# Designing an Antibody Fv Against a Bacteroidota Histidine Kinase

The target was a histidine kinase from Bacteroidota, possibly a single domain of the protein. Its binding site spanned helices and adjoining loops, mixing charged side chains with nonpolar patches and exposed backbone.

Target sequence: MFNNYDFSGKKILIAEDERTNYLFLEALLKRTNAELIWAETGKSALEAVQKDASIDLILMDIKMPEMNGYEATHEIKKLRPNLPIIAQTAYALAGEKEKILGAGCDDYLSKPIMGKVLLEKIDHYINKK

Starting Fv: VH: QVQLQESGPGLVKPSETLSLTCTVSGFSMDYAQIHWVRQAPGKGLEWLGVIWYDGSTYYNTPFTSRLTISVDTSKNQFSLKLSSVTAADTAVYYCARRVLMLLAHWGQGTLVTVSS VL: EIVLTQSPDFQSVTPKEKVTITCRASQSVGSNLHWYQQKPDQSPKLLIKHASTLESGIPSRFSGSGSGTDFTLTINSLEAEDAATYYCQQNNEWPFTFGQGTKLEIK

A model of the two together, with the target as the first chain:
């Protein structure tokens, strides 16, 4: 009711290795009219960015197989420092927080993801028009 | 707790190589990214380049032929070398740690004077 | 590369005045424009991130606005300790660049 975000024409990459977590994010974001791309690994997230210059924002789960979210963020930011990356993490402990702060994400979210907080952060970073 | 400290020679002769070290503590070297920025006396900030924890670098265009940035993770040290210096390279040199794509932690800076 | 042009280069100001500094980018940087404060003989300090978000610990008299190519840093009710040089910086693309700086002095 109070989440009236419109991301029409925007493309959001969701890097998430668990289908249930992806489906939750998909359900939340579909009402915004954003185009969604799912990547199940850090490697496939990087490959998606390499192949698609029109991606506007990434939701990056830190813990993924093959290439973790820290590694993927590192490689993506080398290519496109202007591409917003919002990290998702299960831990708010100081050691994990320092790694997130150092990895080069633009922002982060603690799990469990609160829909209103997610939408507010995406709106803050996503390129308007 | 996060600390960055630049050190260097203070004085370098023209045509020689300027060498600086940035020693860091209080954060993990994993995925670390260090930027080098300089400031000529009375002038503005000039971005020189960046190094990632894996040794990858990107240099500002005017410096690509003279600048080398490196890392020694076992010593928590980043190094900068600038060859063939002139008086125009006289500046305070800073290293800065990136936090969330922002240059949030800076060293105190070290002045290098190029003079015969 | 993206050139950032600040205005003014220098301003002599009276305490409690409102001060406005502008930064214009040669091409759009979206919201990837950040502001730094540098006091005499000190290293730069991050002040405002992503055009309008105050860094932790920065007084609320500082604010930022803008997107794309035109950005503004505002200091409401200037304090003597705000005498410094202010720089805008973009991280929208490599190489990162700074504006030339705006020096504020207290009358």
């Amino acid at each position: 009711m109070f989440n009236n975000y419109d991301f029409s024409g925007k493309k959001i990459l969701i890097a998430e290795d668990e289908r249930t977590n992806y489906l939750f994010l998909e359900a939340l974001l579909k009402r915004t009219n954003a185009e969604l791309i799912w990547a199940e690994t850090g490697k496939s997230a990087l490959e998606a960015v390499q192949k698609d210059a029109s991606i506007d924002l990434i939701l990056m789960d830190i813990k993924m197989p093959e290439m973790n979210g820290y590694e993927a963020t590192h490689e993506i930011k080398k290519l496109r420092p202007n591409l917003p990356i919002i990290a998702q993490t299960a831990y708010a402990l100081a050691g994990e927080k320092e790694k997130i702060l150092g990895a080069g994400c633009d922002d982060y979210l603690s799990k469990p993801i609160m829909g209103k907080v997610l939408l507010e952060k995406i709106d803050h970073y996503i390129n308007k028009k | 707790q996060v600390q960055l400290q630049e050190s260097g020679p203070g004085l370098v002769k023209p045509s020689e190589t300027l060498s600086l070290t940035c020693t860091v503590s209080g954060f993990s070297m994993d995925y670390a990214q260090i930027h080098w920025v300089r400031q000529a006396p009375g002038k503005g900030l000039e971005w020189l380049g960046v190094i990632w924890y894996d040794g990858s670098t990107y240099y500002n265009t005017p410096f690509t032929s003279r600048l080398t940035i490196s890392v020694d993770t076992s010593k928590n040290q980043f190094s900068l070398k600038l060859s063939s210096v002139t008086a125009a390279d006289t500046a305070v040199y800073y290293c800065a740690r990136r936090v969330l794509m922002l240059l949030a932690h800076w060293g105190q800076g070290t002045l290098v004077t190029v003079s015969s | 590369e993206i050139v950032l042009t600040q205005s003014p280069d220098f301003q002599s100001v009276t305490p409690k005045e409102k001060v406005t500094i502008t930064c214009r980018a040669s091409q759009s940087v979206g919201s990837n424009l950040h502001w730094y404060q540098q006091k005499p003989d000190q290293s730069p300090k991050l002040l405002i991130k992503h055009a309008s978000t105050l860094e932790s610990g920065i007084p609320s008299r500082f604010s930022g606005s803008g997107s794309g190519t035109d950005f503004t840093l505002t200091i409401n009710s200037l304090e003597a300790e705000d005498a410094a040089t202010y720089y805008c910086q973009q991280n929208n693309e490599w190489p990162f660049t700074f504006g030339q700086g705006t020096k504020l002095e207290i009358k």

All structures and outcomes here were computed, with no affinity measurements to support them. Residues are numbered sequentially along each chain.

In the starting design, heavy-chain CDR-H2 gathered around target H74 and K78, while CDR-H3 lay along the target stretch from E98 to D106. The light chain reached target K78, P81, N82 and Y125.

## 1. Heavy-chain M101→P

With M101→P in CDR-H3, the mutant ranked far worse than the starting design. Methionine had rested against target K77, P81 and G104, whereas the mutant could not be placed reliably. Proline restricts the backbone and lacks an amide hydrogen, so it may have distorted the loop.

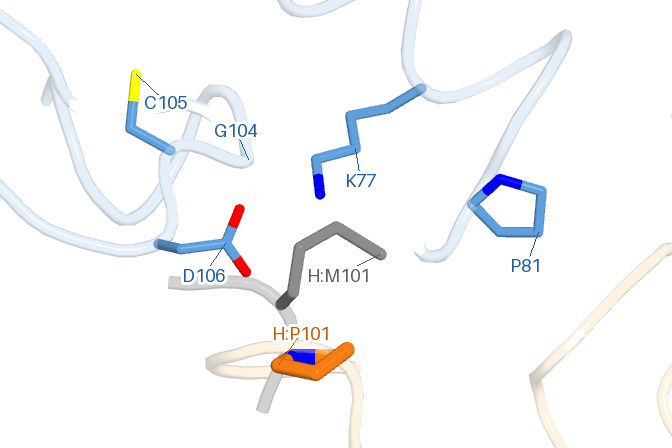
Heavy-chain M101→P, with the old side chain gray, the new one orange, and target K77, P81, G104, C105 and D106 blue. Dashes in these pictures mark polar contacts in a single prediction; the text follows the consensus of the predictions, so the two can differ.

## 2. Heavy-chain D54→R

Predicted affinity fell sharply with D54→R in CDR-H2. Aspartate had hydrogen-bonded to target H74 while lying near the similarly charged E75. Arginine might have complemented that glutamate, but no dependable binding geometry emerged, suggesting that the histidine contact mattered more than the repulsion.

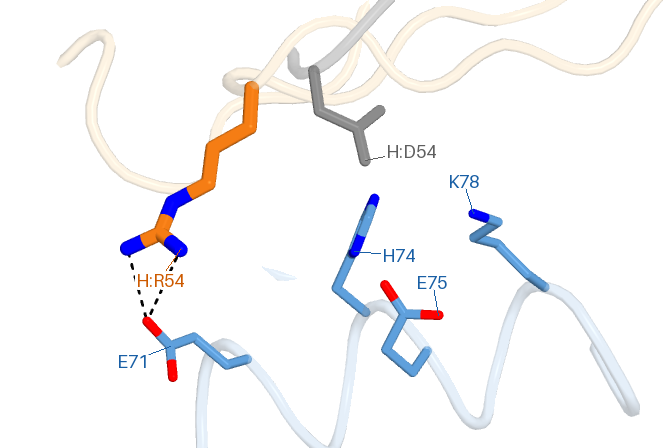
Heavy-chain D54→R beside target E71, H74, E75 and K78.

## 3. Heavy-chain R97→L

The CDR-H3 mutation R97→L made the Fv much less likely to bind, by the model. Arginine had formed a salt bridge with target E98. Leucine cannot pair with a carboxylate, which plausibly explains why the mutant had no convincing bound arrangement.

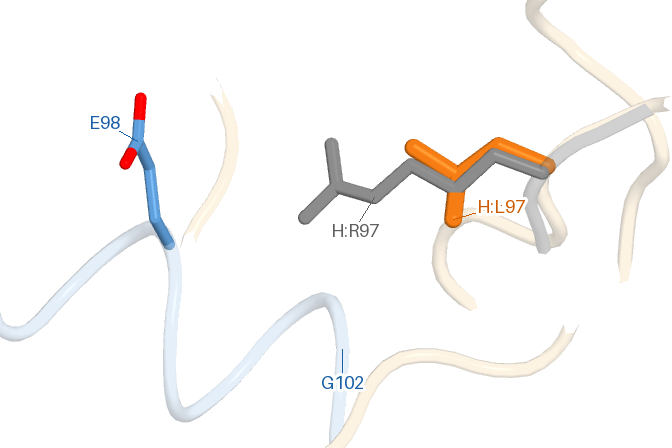
Heavy-chain R97→L with target E98 and G102.

## 4. Heavy-chain R98→S

The neighbouring mutation, R98→S, underperformed heavily in silico. Arginine had lain against target G104, and with serine the complex became uncertain. A small polar side chain may have provided too little bulk to support this part of CDR-H3.

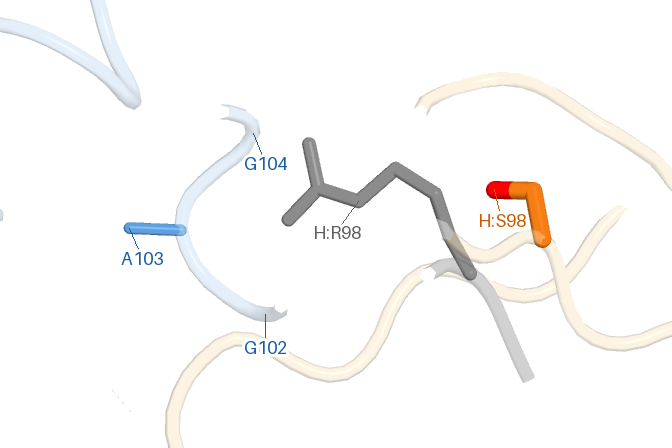
Heavy-chain R98→S near target G102, A103 and G104.

## 5. Heavy-chain D54→S

The D54→S mutant ranked far worse than the start. Serine removed the negative charge near target E75, but gave no trustworthy structure in which to check the bond to H74. Because both a long cation and a small neutral residue fared poorly, the carboxylate itself was probably useful.

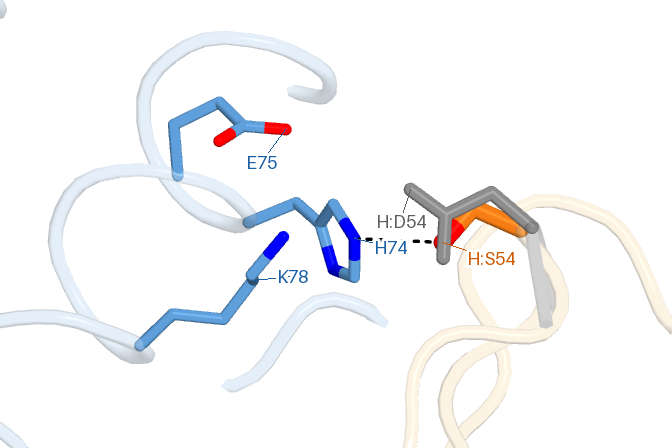
Heavy-chain D54→S alongside target H74, E75 and K78.

## 6. Light-chain N32→Q

The modelled interaction got weaker with N32→Q in CDR-L1. Asparagine had only grazed target N82, and the placement of the mutant was unresolved. Glutamine carries the same amide on a longer arm, but so marginal a contact does not explain the decline.

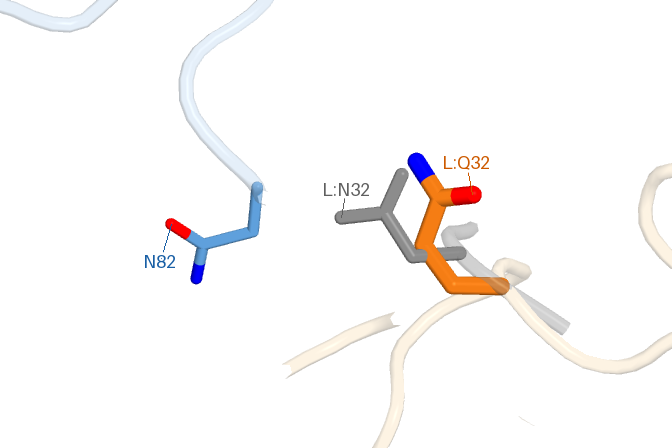
Light-chain N32→Q next to target N82.

## 7. Heavy-chain M101→N

Predicted affinity rose greatly with M101→N, and this mutant replaced the start as the running best. Methionine's packing against target K77, P81 and G104 gave way to a main-chain hydrogen bond with target C105, plus hydrogen bonding and packing with D106.

Elsewhere, heavy-chain R97 gained a hydrogen bond to the backbone of target E98. However, heavy-chain R98 came near the positive target K77, and light-chain N92 lost its backbone bond to target N82. Asparagine probably suited the target's polar loop because its short amide side chain offers hydrogen bonding that neither methionine nor proline can match.

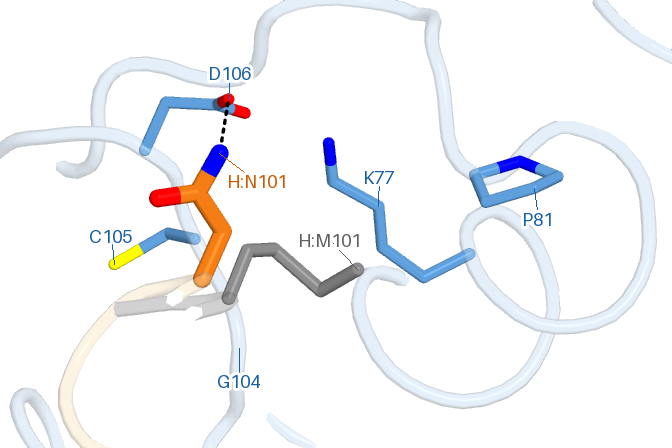
Heavy-chain M101→N among target K77, P81, G104, C105 and D106.

## 8. Heavy-chain Y58→K

The CDR-H2 mutant Y58→K outperformed the running best in silico, and the mutation was carried forward with M101→N. Tyrosine had made no persistent target contact, while lysine packed against target K78. Since both lysines are positive, the benefit may have come from their hydrocarbon stems meeting while their charged tips stayed apart.

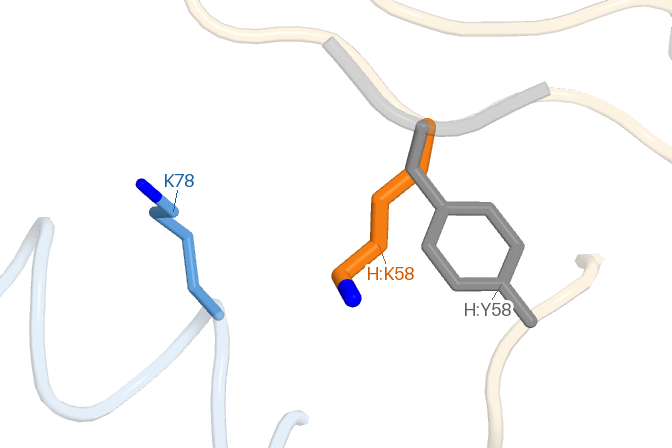
Heavy-chain Y58→K with target K78.

## 9. Heavy-chain L100→F

With L100→F in CDR-H3, the design ranked worse than the running best. Phenylalanine preserved leucine's packing and backbone hydrogen bond with target L101, and also reached target I100, C105 and Y108. Light-chain F96 gained contact with target P81.

Yet heavy-chain D30 lost its salt bridge and packing with target K99, and heavy-chain Y31 lost its hydrogen bond to target N68. The larger ring may have shifted the Fv, adding local packing at the expense of CDR-H1.

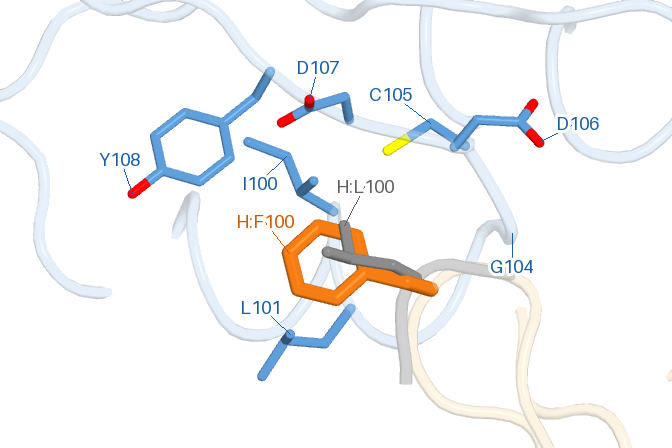
Heavy-chain L100→F amid target residues including I100, L101, C105 and Y108.

## 10. Light-chain F96→T

By the model, F96→T in CDR-L3 left the Fv less likely to bind. Phenylalanine had brushed target P81, whereas threonine made no lasting contact. New interactions appeared, including a salt bridge from heavy-chain D54 to target K78, but heavy-chain D30 and Y31 both lost their hold on target K99. The ring may therefore have helped position the heavy-chain loops.

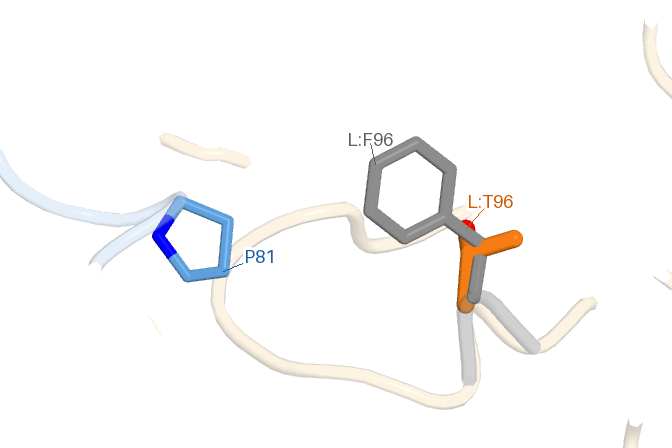
Light-chain F96→T near target P81.

## 11. Heavy-chain R98→K

Predicted affinity was essentially unchanged by R98→K, which was not retained. Arginine had packed against target G104, close to the like charge of K77, while lysine merely skimmed target L101 and G102. Other contacts were traded: heavy-chain D54, for example, gained a salt bridge to target K78 but lost packing on H74. The positive charge remained, and the exchanges apparently balanced out.

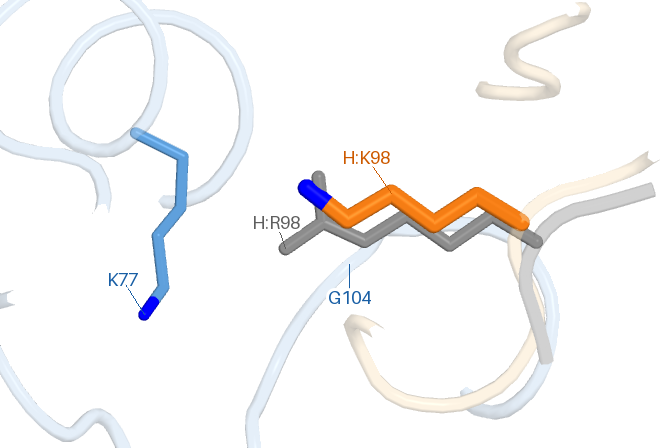
Heavy-chain R98→K beside target K77 and G104.

## 12. Heavy-chain R98→V

The modelled interaction got stronger with R98→V, making this mutant the running best. Like lysine, valine only lightly touched target L101 and G102, but it removed the positive charge that arginine had held near K77. Heavy-chain L100 gained packing on target D106, and heavy-chain N101 on target G104, although heavy-chain Y31 lost its packing on target A103.

Neutrality alone seems insufficient, since serine had fared poorly here, albeit in the starting background. Valine's branched, nonpolar side chain may also have helped seat the loop.

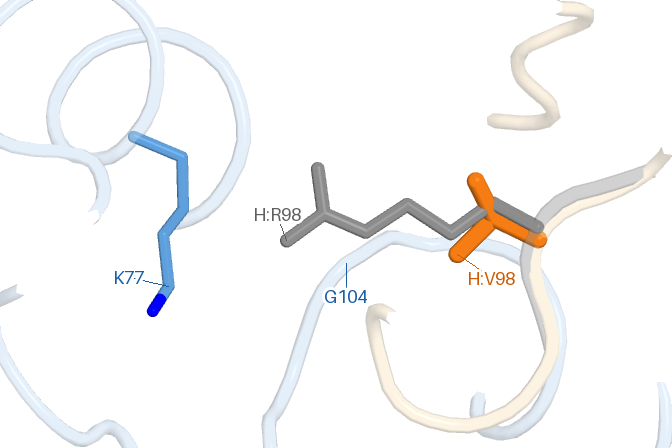
Heavy-chain R98→V with target K77 and G104.

## 13. Light-chain S31→R

The CDR-L1 mutant S31→R ranked about level with the running best and was set aside. Serine's glancing contact with target K128 became an equally faint one between arginine and target N127. This position probably lay too near the edge of the interface to matter much.

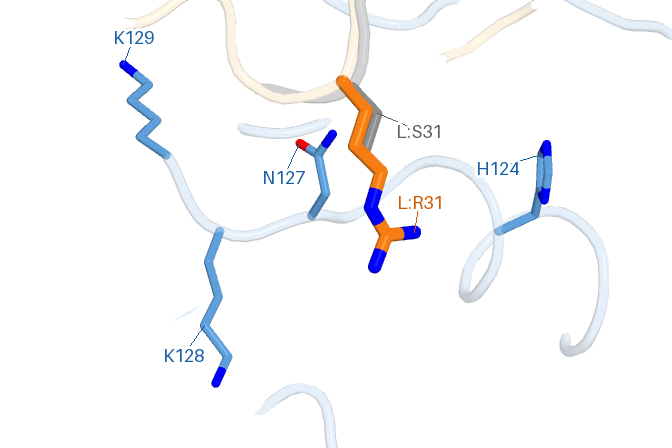
Light-chain S31→R near target H124, N127, K128 and K129.

## 14. Heavy-chain W52→Q

Predicted affinity fell steeply with W52→Q in CDR-H2. Glutamine kept tryptophan's hydrogen bond and packing with target H74, but not its packing against K78. Heavy-chain D54 also lost its contacts with target H74. New polar links, including those from heavy-chain D54 and S56 to target K78, did not compensate. The broad indole ring probably organized this patch in a way that a flexible amide could not.

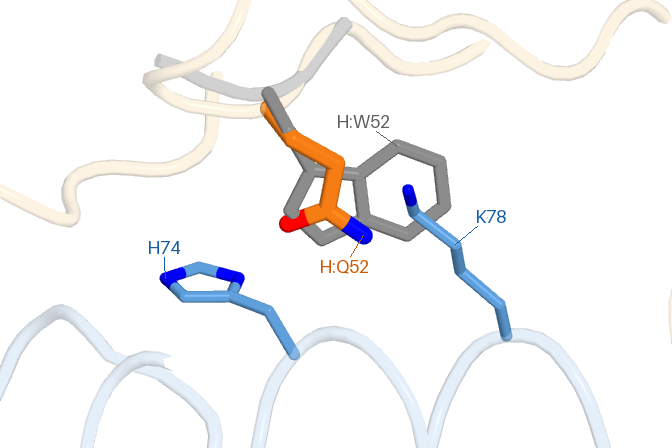
Heavy-chain W52→Q alongside target H74 and K78.

## The resulting design

The overall best was mutant 12, carrying heavy-chain Y58→K + R98→V + M101→N with an unchanged light chain. It ranked far better than the start, and its interface was predicted with confidence.

Final Fv: VH: QVQLQESGPGLVKPSETLSLTCTVSGFSMDYAQIHWVRQAPGKGLEWLGVIWYDGSTKYNTPFTSRLTISVDTSKNQFSLKLSSVTAADTAVYYCARVVLNLLAHWGQGTLVTVSS VL: EIVLTQSPDFQSVTPKEKVTITCRASQSVGSNLHWYQQKPDQSPKLLIKHASTLESGIPSRFSGSGSGTDFTLTINSLEAEDAATYYCQQNNEWPFTFGQGTKLEIK

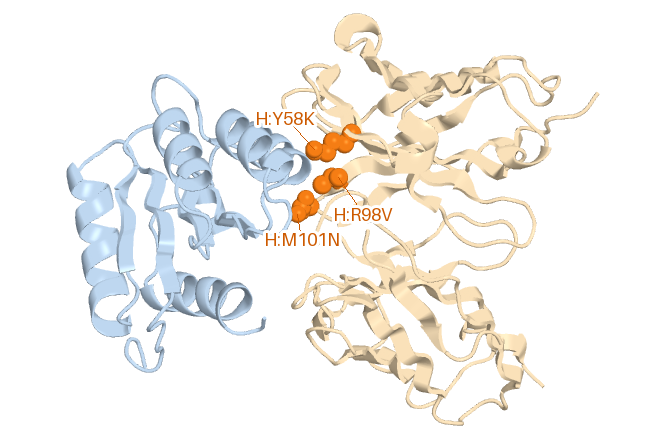
The final complex, with the target pale blue, the binder pale orange and the side chains that differ from the start as orange spheres.

## What this target wants from a binder

In heavy-chain CDR-H3, the predictions favored a positive R97 opposite target E98, a compact nonpolar V98, aliphatic V99 and L100 against target L101, and a short polar N101 bonding to target C105 and D106. In CDR-H2, they favored aromatic W52 and acidic D54 at target H74, with the long side chain of K58 against target K78.

Support came from heavy-chain D30 and Y31 around target K99 and N68, and from light-chain H50, N92 and W94 at target Y125, N82 and P81, respectively, although none of these positions was mutated.

On the heavy chain, the predictions disfavored proline at 101, serine at 98, phenylalanine at 100, and loss of the ring at 52 or the charges at 54 and 97. They also favored keeping light-chain N32 and F96, despite how little either touched the target.